Mutating an antibody Fv against an SUI1 domain-containing protein

The starting design is an antibody Fv, with a heavy chain (HC) and a light chain (LC), set against a strand-and-loop face of an SUI1 domain-containing protein from leotiomyceta.

Target sequence: MSIENLKSHDPFADADEDTGETKQSQDYIHIRIQQRNGRKTLTTVQGLPKKFDQKKILKVIKKKFACNGTIVADTEMGEVIQLQGDQRKDVQEFLTDKKEGLELDAKTIKVHGF

Starting design: VH: EVKLVESGGGLVQPGGSLKLSCATSGFTIDDYWMYWVRQNSEKRLEWVAFISTDENSTFYADIVKGRFTISRDNAKNTLYLQMSRLKSEDTAMYYCTRLVEKEASPAVLVNTLHDWGQGTLVTVSA VL: DIQMTQTTSSLSASLGDRVTISCRASQDIYKFLNWYQQKPDGTVKLLIFYASRLQSGVPSRFSGSGSGTDYSLTISNLEQEDIATYFCQQVDDSPVTFGGGTKLEIL

Co-folded model of the target and the binder:
Amino acid sequence: MSIENLKSHDPFADADEDTGETKQSQDYIHIRIQQRNGRKTLTTVQGLPKKFDQKKILKVIKKKFACNGTIVADTEMGEVIQLQGDQRKDVQEFLTDKKEGLELDAKTIKVHGF
Amino acid sequence: EVKLVESGGGLVQPGGSLKLSCATSGFTIDDYWMYWVRQNSEKRLEWVAFISTDENSTFYADIVKGRFTISRDNAKNTLYLQMSRLKSEDTAMYYCTRLVEKEASPAVLVNTLHDWGQGTLVTVSA
Amino acid sequence: DIQMTQTTSSLSASLGDRVTISCRASQDIYKFLNWYQQKPDGTVKLLIFYASRLQSGVPSRFSGSGSGTDYSLTISNLEQEDIATYFCQQVDDSPVTFGGGTKLEIL
């Protein structure tokens, strides 16, 4: 799987990264687990870099994990991926995998417990 | 409507055992994550154990791991805490609680210990 | 583990007063903070979730605020029924942890 297929083709997203602005990364990608009304567990993924296309990532994740999922927009958190079940380990592996994933640095990912 | 009633507390010597019960009504117990939380003599609260809905997975605080067992009986709508090899630091008021998630926004769900019983006192003293 | 600190263990105030109870986390908890009220009879109820959201049935004189590591509960126009101990709880990461509590007495 090519990481380039998962990146945004929006030229303005690339321009934001190429503005010459140097920022220290202090933001984490947050992987959380929540109970949803009654029995279902949800995994949420928040804070993915803007260079990625969230819809394409969700499509791949749903296939690889054989789970349902959606994207919810939030004014404070931006776009948040919500997945059915406890997918925390599989998401962390996908985000960091250098062959079939997003090749993200594990230090930028925070996995929250119950 | 929602009611949680703990029982089974009492005085026990170090190394002893007790089984706590939490009778519930107004909801179906296996639809919710259920917790035991304790409050010591200094009034500090700490979680002890919880049982999830998914395959009845159980989780324990490190200080009770291997000594305590949480379980539930869905037919009786009752949560249990089996305590063994009790120590003086286990002296506390033990509360049964029901976890309910709250929606803070469409993207944010927050776990809360929404419903609490009145507690049952466990005293471990030589 | 995330340590939650309520530096004021006891607070006295008069009916009608406005009081603020502080809670500090040892690290950012991203507003995943709840407030609970424990009455003298031991009854515990949820007041505030996600730092500032009021639980259903809780009087509007209760409010919560904060972000990062610093959070507070404000009670306006104190009433006799507000005699209680107030606990904060973080739910950002396991294990969930509580502050040490702040006991409110009304003169």

Residues are numbered sequentially along each chain. The HC meets the target's Gln35–Arg39 loop and reaches across to Asp74 and Met77, while the LC lies against target His30, Arg32, Glu76 and the C-terminal residues. Every structure and outcome here comes from computation, and none from measurement.

What does HC Glu101→Tyr do? The glutamate rests on target Gln35, Arg36 and Asn37 and hydrogen-bonds to the Asn37 backbone. Predicted binding is about the same, so the starting design stays. Tyrosine covers the same residues and bonds to Asn37 through its own backbone, suggesting that the charge is dispensable.

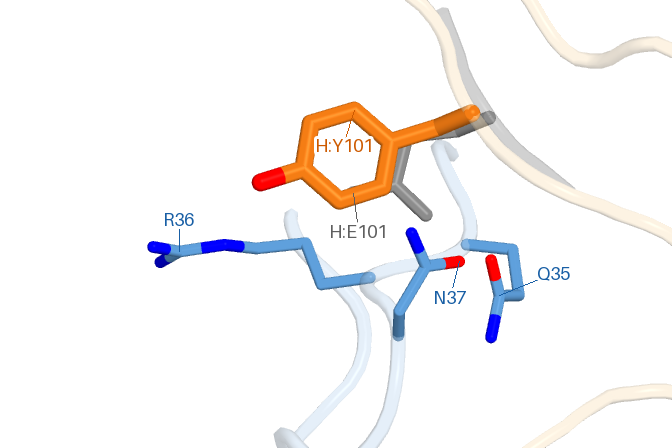
HC Glu101→Tyr beside target Gln35, Arg36 and Asn37, with the old side chain gray, the new one orange and target residues blue. Here and below, any dashes link polar atoms that lie close in one sampled model; the text follows the consensus of the predictions, so the two can differ.

How does LC Tyr30→Arg fare? The tyrosine lies against target His30. This design scores far below the starting one and yields no reliable pose. Losing the ring, or adding positive charge near target Arg32 and Lys110, may be responsible.

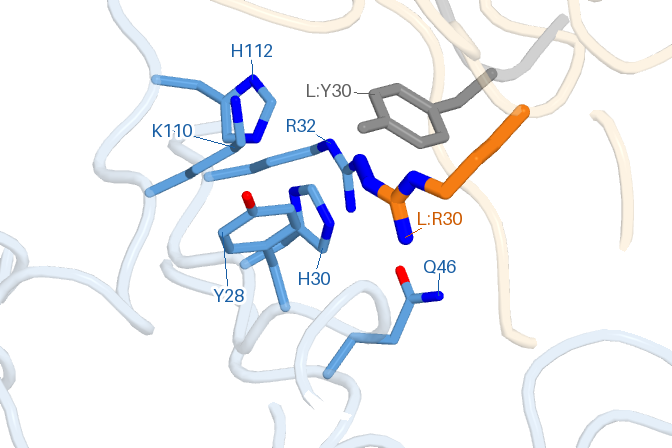
LC Tyr30→Arg with target His30, Arg32 and Lys110.

What follows from LC Asp93→Tyr? The aspartate touches target His112 and hydrogen-bonds to the Gly113 backbone. The mutation is predicted to impair binding. Tyrosine still touches His112 but loses the bond, which probably depends on the short carboxylate.

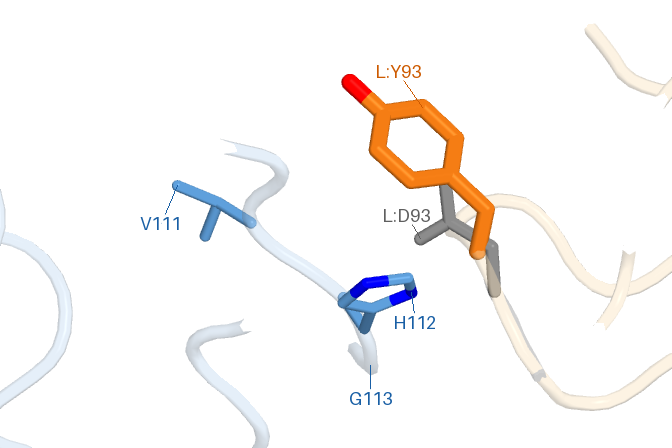
LC Asp93→Tyr with target Val111, His112 and Gly113.

What about LC Tyr30→Gln, again replacing the ring on target His30? Predicted binding is weaker. Glutamine keeps that contact and adds a hydrogen bond to target Gln46. Since both arginine and glutamine fall short, the flat aromatic surface seems to matter.

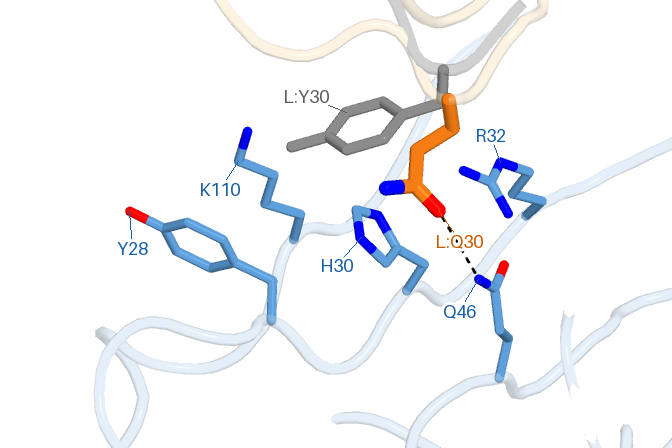
LC Tyr30→Gln with target His30 and Gln46.

What is the effect of HC Leu109→Arg? The leucine sits against target Gln34 and bonds to it through its backbone. The change is computed to be favorable, making this design the current lead. Arginine keeps both contacts, while HC Trp33 and HC Asn111 now also reach Gln34. It forms no salt bridge with the target, so the benefit may come from neighbors settling differently.

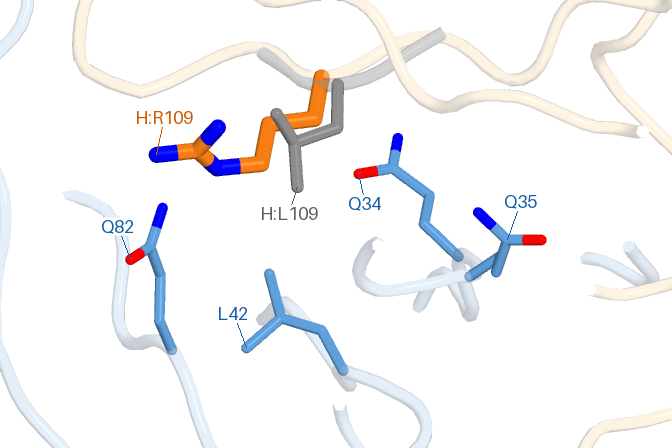
HC Leu109→Arg with target Gln34, Gln35 and Gln82.

How does LC Phe32→Tyr compare? The phenylalanine leans on target Arg32. The design scores above the current lead and replaces it. Tyrosine leans on the same arginine without a new bond to the target. A more polar ring may suit this charged neighbor, though the contacts do not explain the gain.

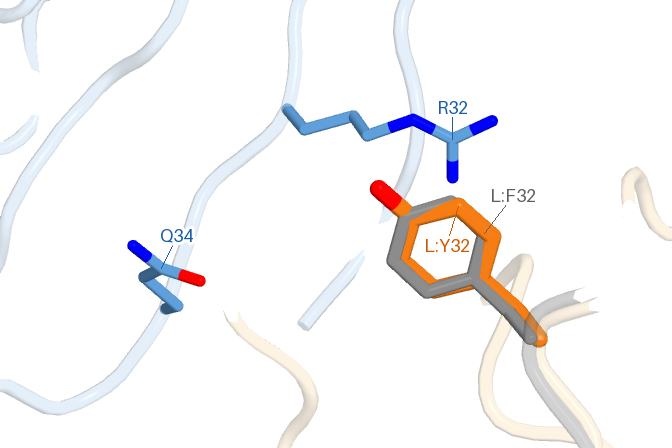
LC Phe32→Tyr with target Arg32 and Gln34.

What happens with HC Asp31→Ala + Thr53→Trp? In the current lead, the aspartate touches target Gly38 and bonds to Gln35 through its backbone, while the threonine only grazes Arg39. The pair is predicted to stabilize the complex, and both mutations are carried forward.

HC Ala31 makes a backbone-to-backbone bond with target Gly38. HC Trp53 spreads over target Asn37, Gly38 and Arg39 and bonds to the backbones of Arg36 and Arg39, while HC Trp33 gains bonds to the same loop. A fuller grip on this loop is the likely reason, but neither mutation is tested alone.

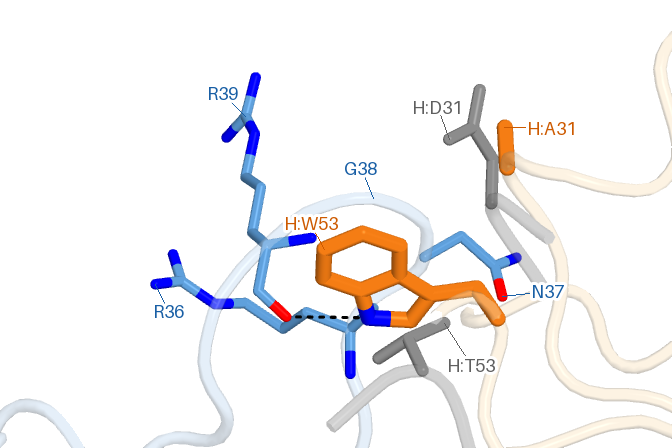
HC Asp31→Ala + Thr53→Trp with target Arg36 to Arg39, the old binder laid onto the new pose.

Where does LC Gln27→Asp + Ser94→Ile lead? The glutamine has no consistent target contact, and the serine touches target Gly113. Predicted binding is much weaker. LC Asp27 also stays off the target, and LC Ile94 touches Gly113 and Phe114, but HC Ala31 and HC Trp33 lose bonds to the target loop. The added bulk may shift the pose, although the two effects cannot be separated.

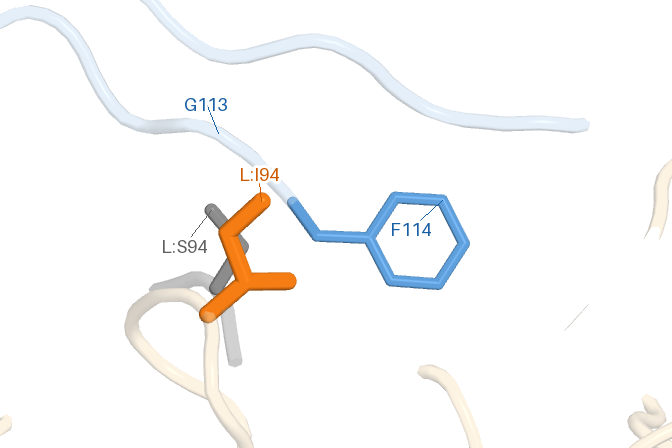
LC Ser94→Ile with target Gly113 and Phe114.

Does HC Val108→Ile change anything? The valine rests on target Met77. The design scores level with the current lead, which is retained. Isoleucine makes the same hydrophobic contact, so its extra carbon apparently adds little.

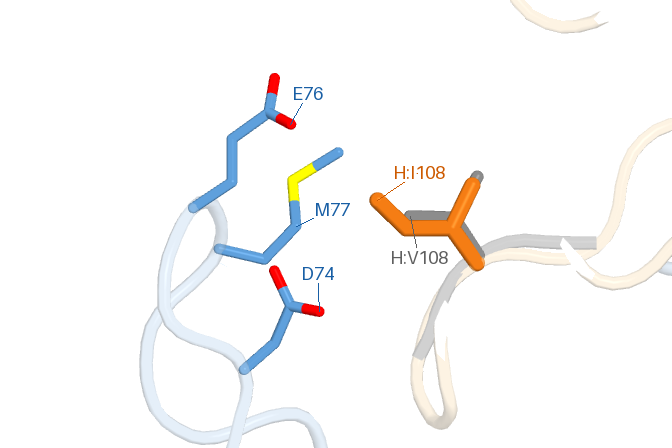
HC Val108→Ile with target Asp74, Glu76 and Met77.

What comes of LC Tyr32→His, at the ring against target Arg32? Predicted binding is essentially unchanged, and tyrosine stays. Histidine keeps the contact and adds a hydrogen bond to Arg32, consistent with either polar ring serving here.

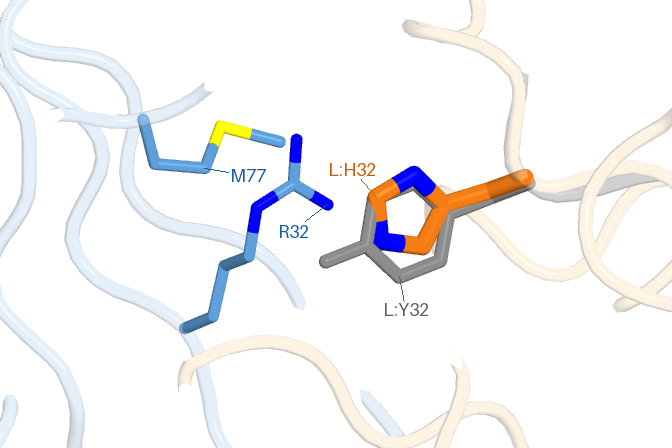
LC Tyr32→His with target Arg32 and Met77.

How does LC Asp93→Ser turn out? The aspartate still touches target His112 and bonds to the Gly113 backbone. The mutation is computed to be strongly unfavorable. Serine hardly reaches His112 and loses the bond. With both a larger and a smaller replacement scoring lower, aspartate's reach and carboxylate appear well matched to this spot.

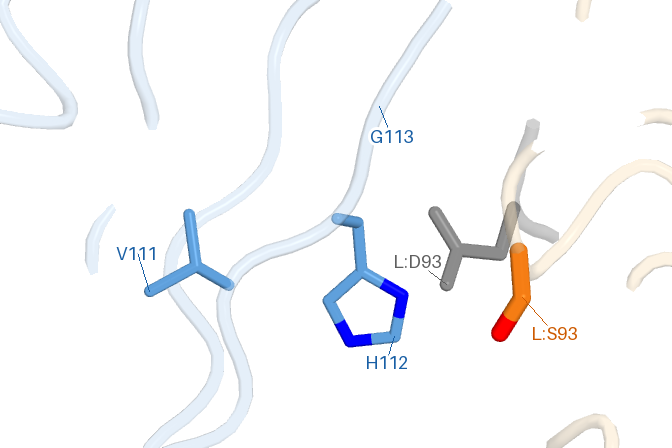
LC Asp93→Ser with target Val111, His112 and Gly113.

What does HC Trp33→Leu do? The tryptophan contacts target Gln35, Asn37 and Phe114 and hydrogen-bonds to Arg36 and Asn37. The change is predicted to destabilize the complex greatly. Leucine touches Phe114 and makes a backbone bond to Gln35, but the bonds to Arg36 and Asn37 vanish. The broad indole probably ties the loop and the C-terminus together in a way leucine cannot.

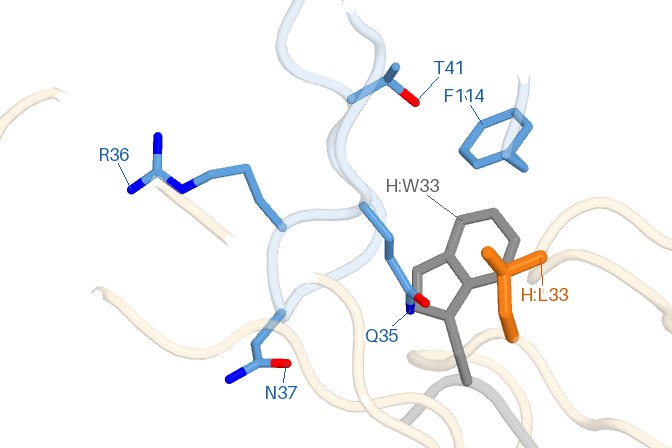
HC Trp33→Leu with target Gln35, Arg36, Asn37 and Phe114.

And HC Tyr32→Phe + Leu99→Trp? The tyrosine touches target Asn37, while the leucine rests on Gln35 and bonds to Asn37 through its backbone. This design scores below the current lead. HC Phe32 has no lasting target contact, HC Trp99 meets Phe114 instead of the loop, and HC Ala31 and HC Trp33 lose loop bonds. The loop seems less well held, though either mutation could be the cause.

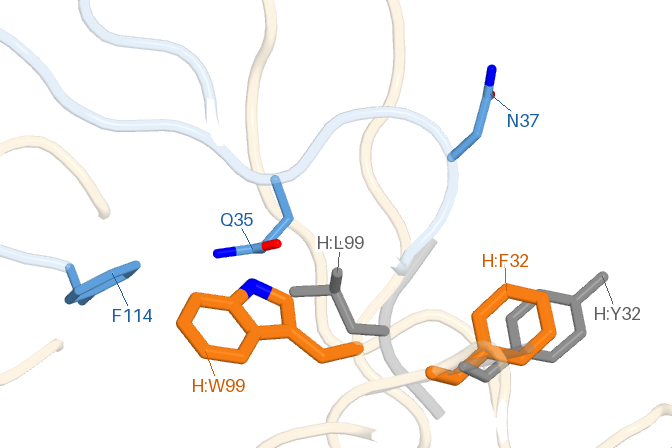
HC Tyr32→Phe + Leu99→Trp with target Gln35, Asn37 and Phe114.

What is the result of LC Asp92→Glu? The aspartate forms a salt bridge with target Arg32 and bonds to His112 through both side chain and backbone. The mutation is predicted to impair binding. Glutamate keeps the salt bridge and backbone bond but loses the side-chain bond, and LC Tyr30 loses its bond to target Lys110. Length evidently matters even when charge is preserved.

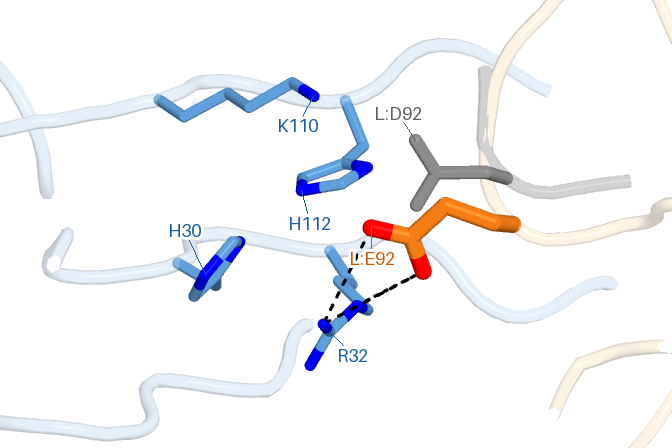
LC Asp92→Glu with target Arg32, Lys110 and His112.

How does HC Leu99→Glu fare, replacing the leucine that meets target Gln35 and Asn37? It scores far below the current lead. Glutamate makes no stable target contact, and HC Trp33 loses its hold on Arg36 and Asn37. Together with the tryptophan design, this suggests that a medium-sized nonpolar side chain helps seat the loop.

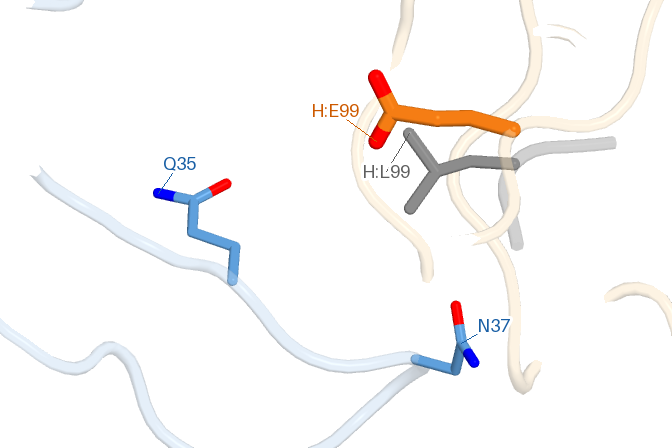
HC Leu99→Glu with target Gln35 and Asn37.

The best design overall carries HC Asp31→Ala + Thr53→Trp + Leu109→Arg and LC Phe32→Tyr. It scores far above the start, with a confidently predicted interface.

Final design: VH: EVKLVESGGGLVQPGGSLKLSCATSGFTIDAYWMYWVRQNSEKRLEWVAFISWDENSTFYADIVKGRFTISRDNAKNTLYLQMSRLKSEDTAMYYCTRLVEKEASPAVRVNTLHDWGQGTLVTVSA VL: DIQMTQTTSSLSASLGDRVTISCRASQDIYKYLNWYQQKPDGTVKLLIFYASRLQSGVPSRFSGSGSGTDYSLTISNLEQEDIATYFCQQVDDSPVTFGGGTKLEIL

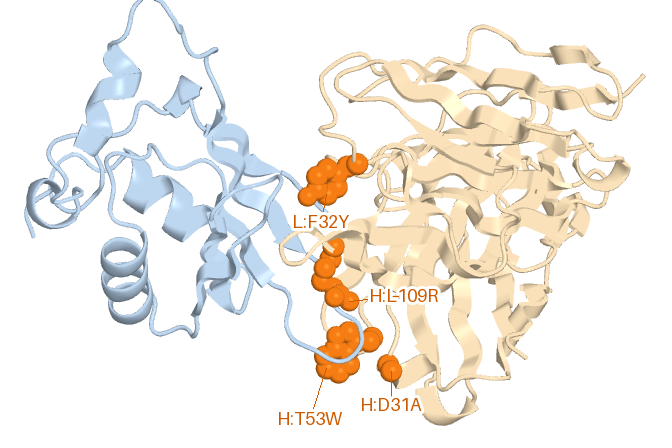
The final complex, with the target pale blue, the binder pale orange and side chains that differ from the start shown as orange spheres.

The predictions favor enclosing the target's Gln35–Arg39 loop with broad, hydrogen-bonding rings: HC Trp33, and HC Trp53 as tested alongside HC Ala31. HC Leu99 supports this grip, and arginine is preferred to leucine at HC 109, beside target Gln34. On the LC, they favor tyrosine at 30 against target His30, tyrosine or histidine at 32 against Arg32, and short aspartates at 92 and 93 for Arg32, His112 and Gly113.

HC 101 tolerates glutamate or tyrosine, and HC 108 valine or isoleucine. The predictions argue against shrinking HC Trp33, putting an acid at HC 99, replacing the LC Tyr30 ring with a flexible polar chain, or altering either LC aspartate. Extra bulk at HC 99 or LC 94 is also suspect, although each is seen only with a second mutation.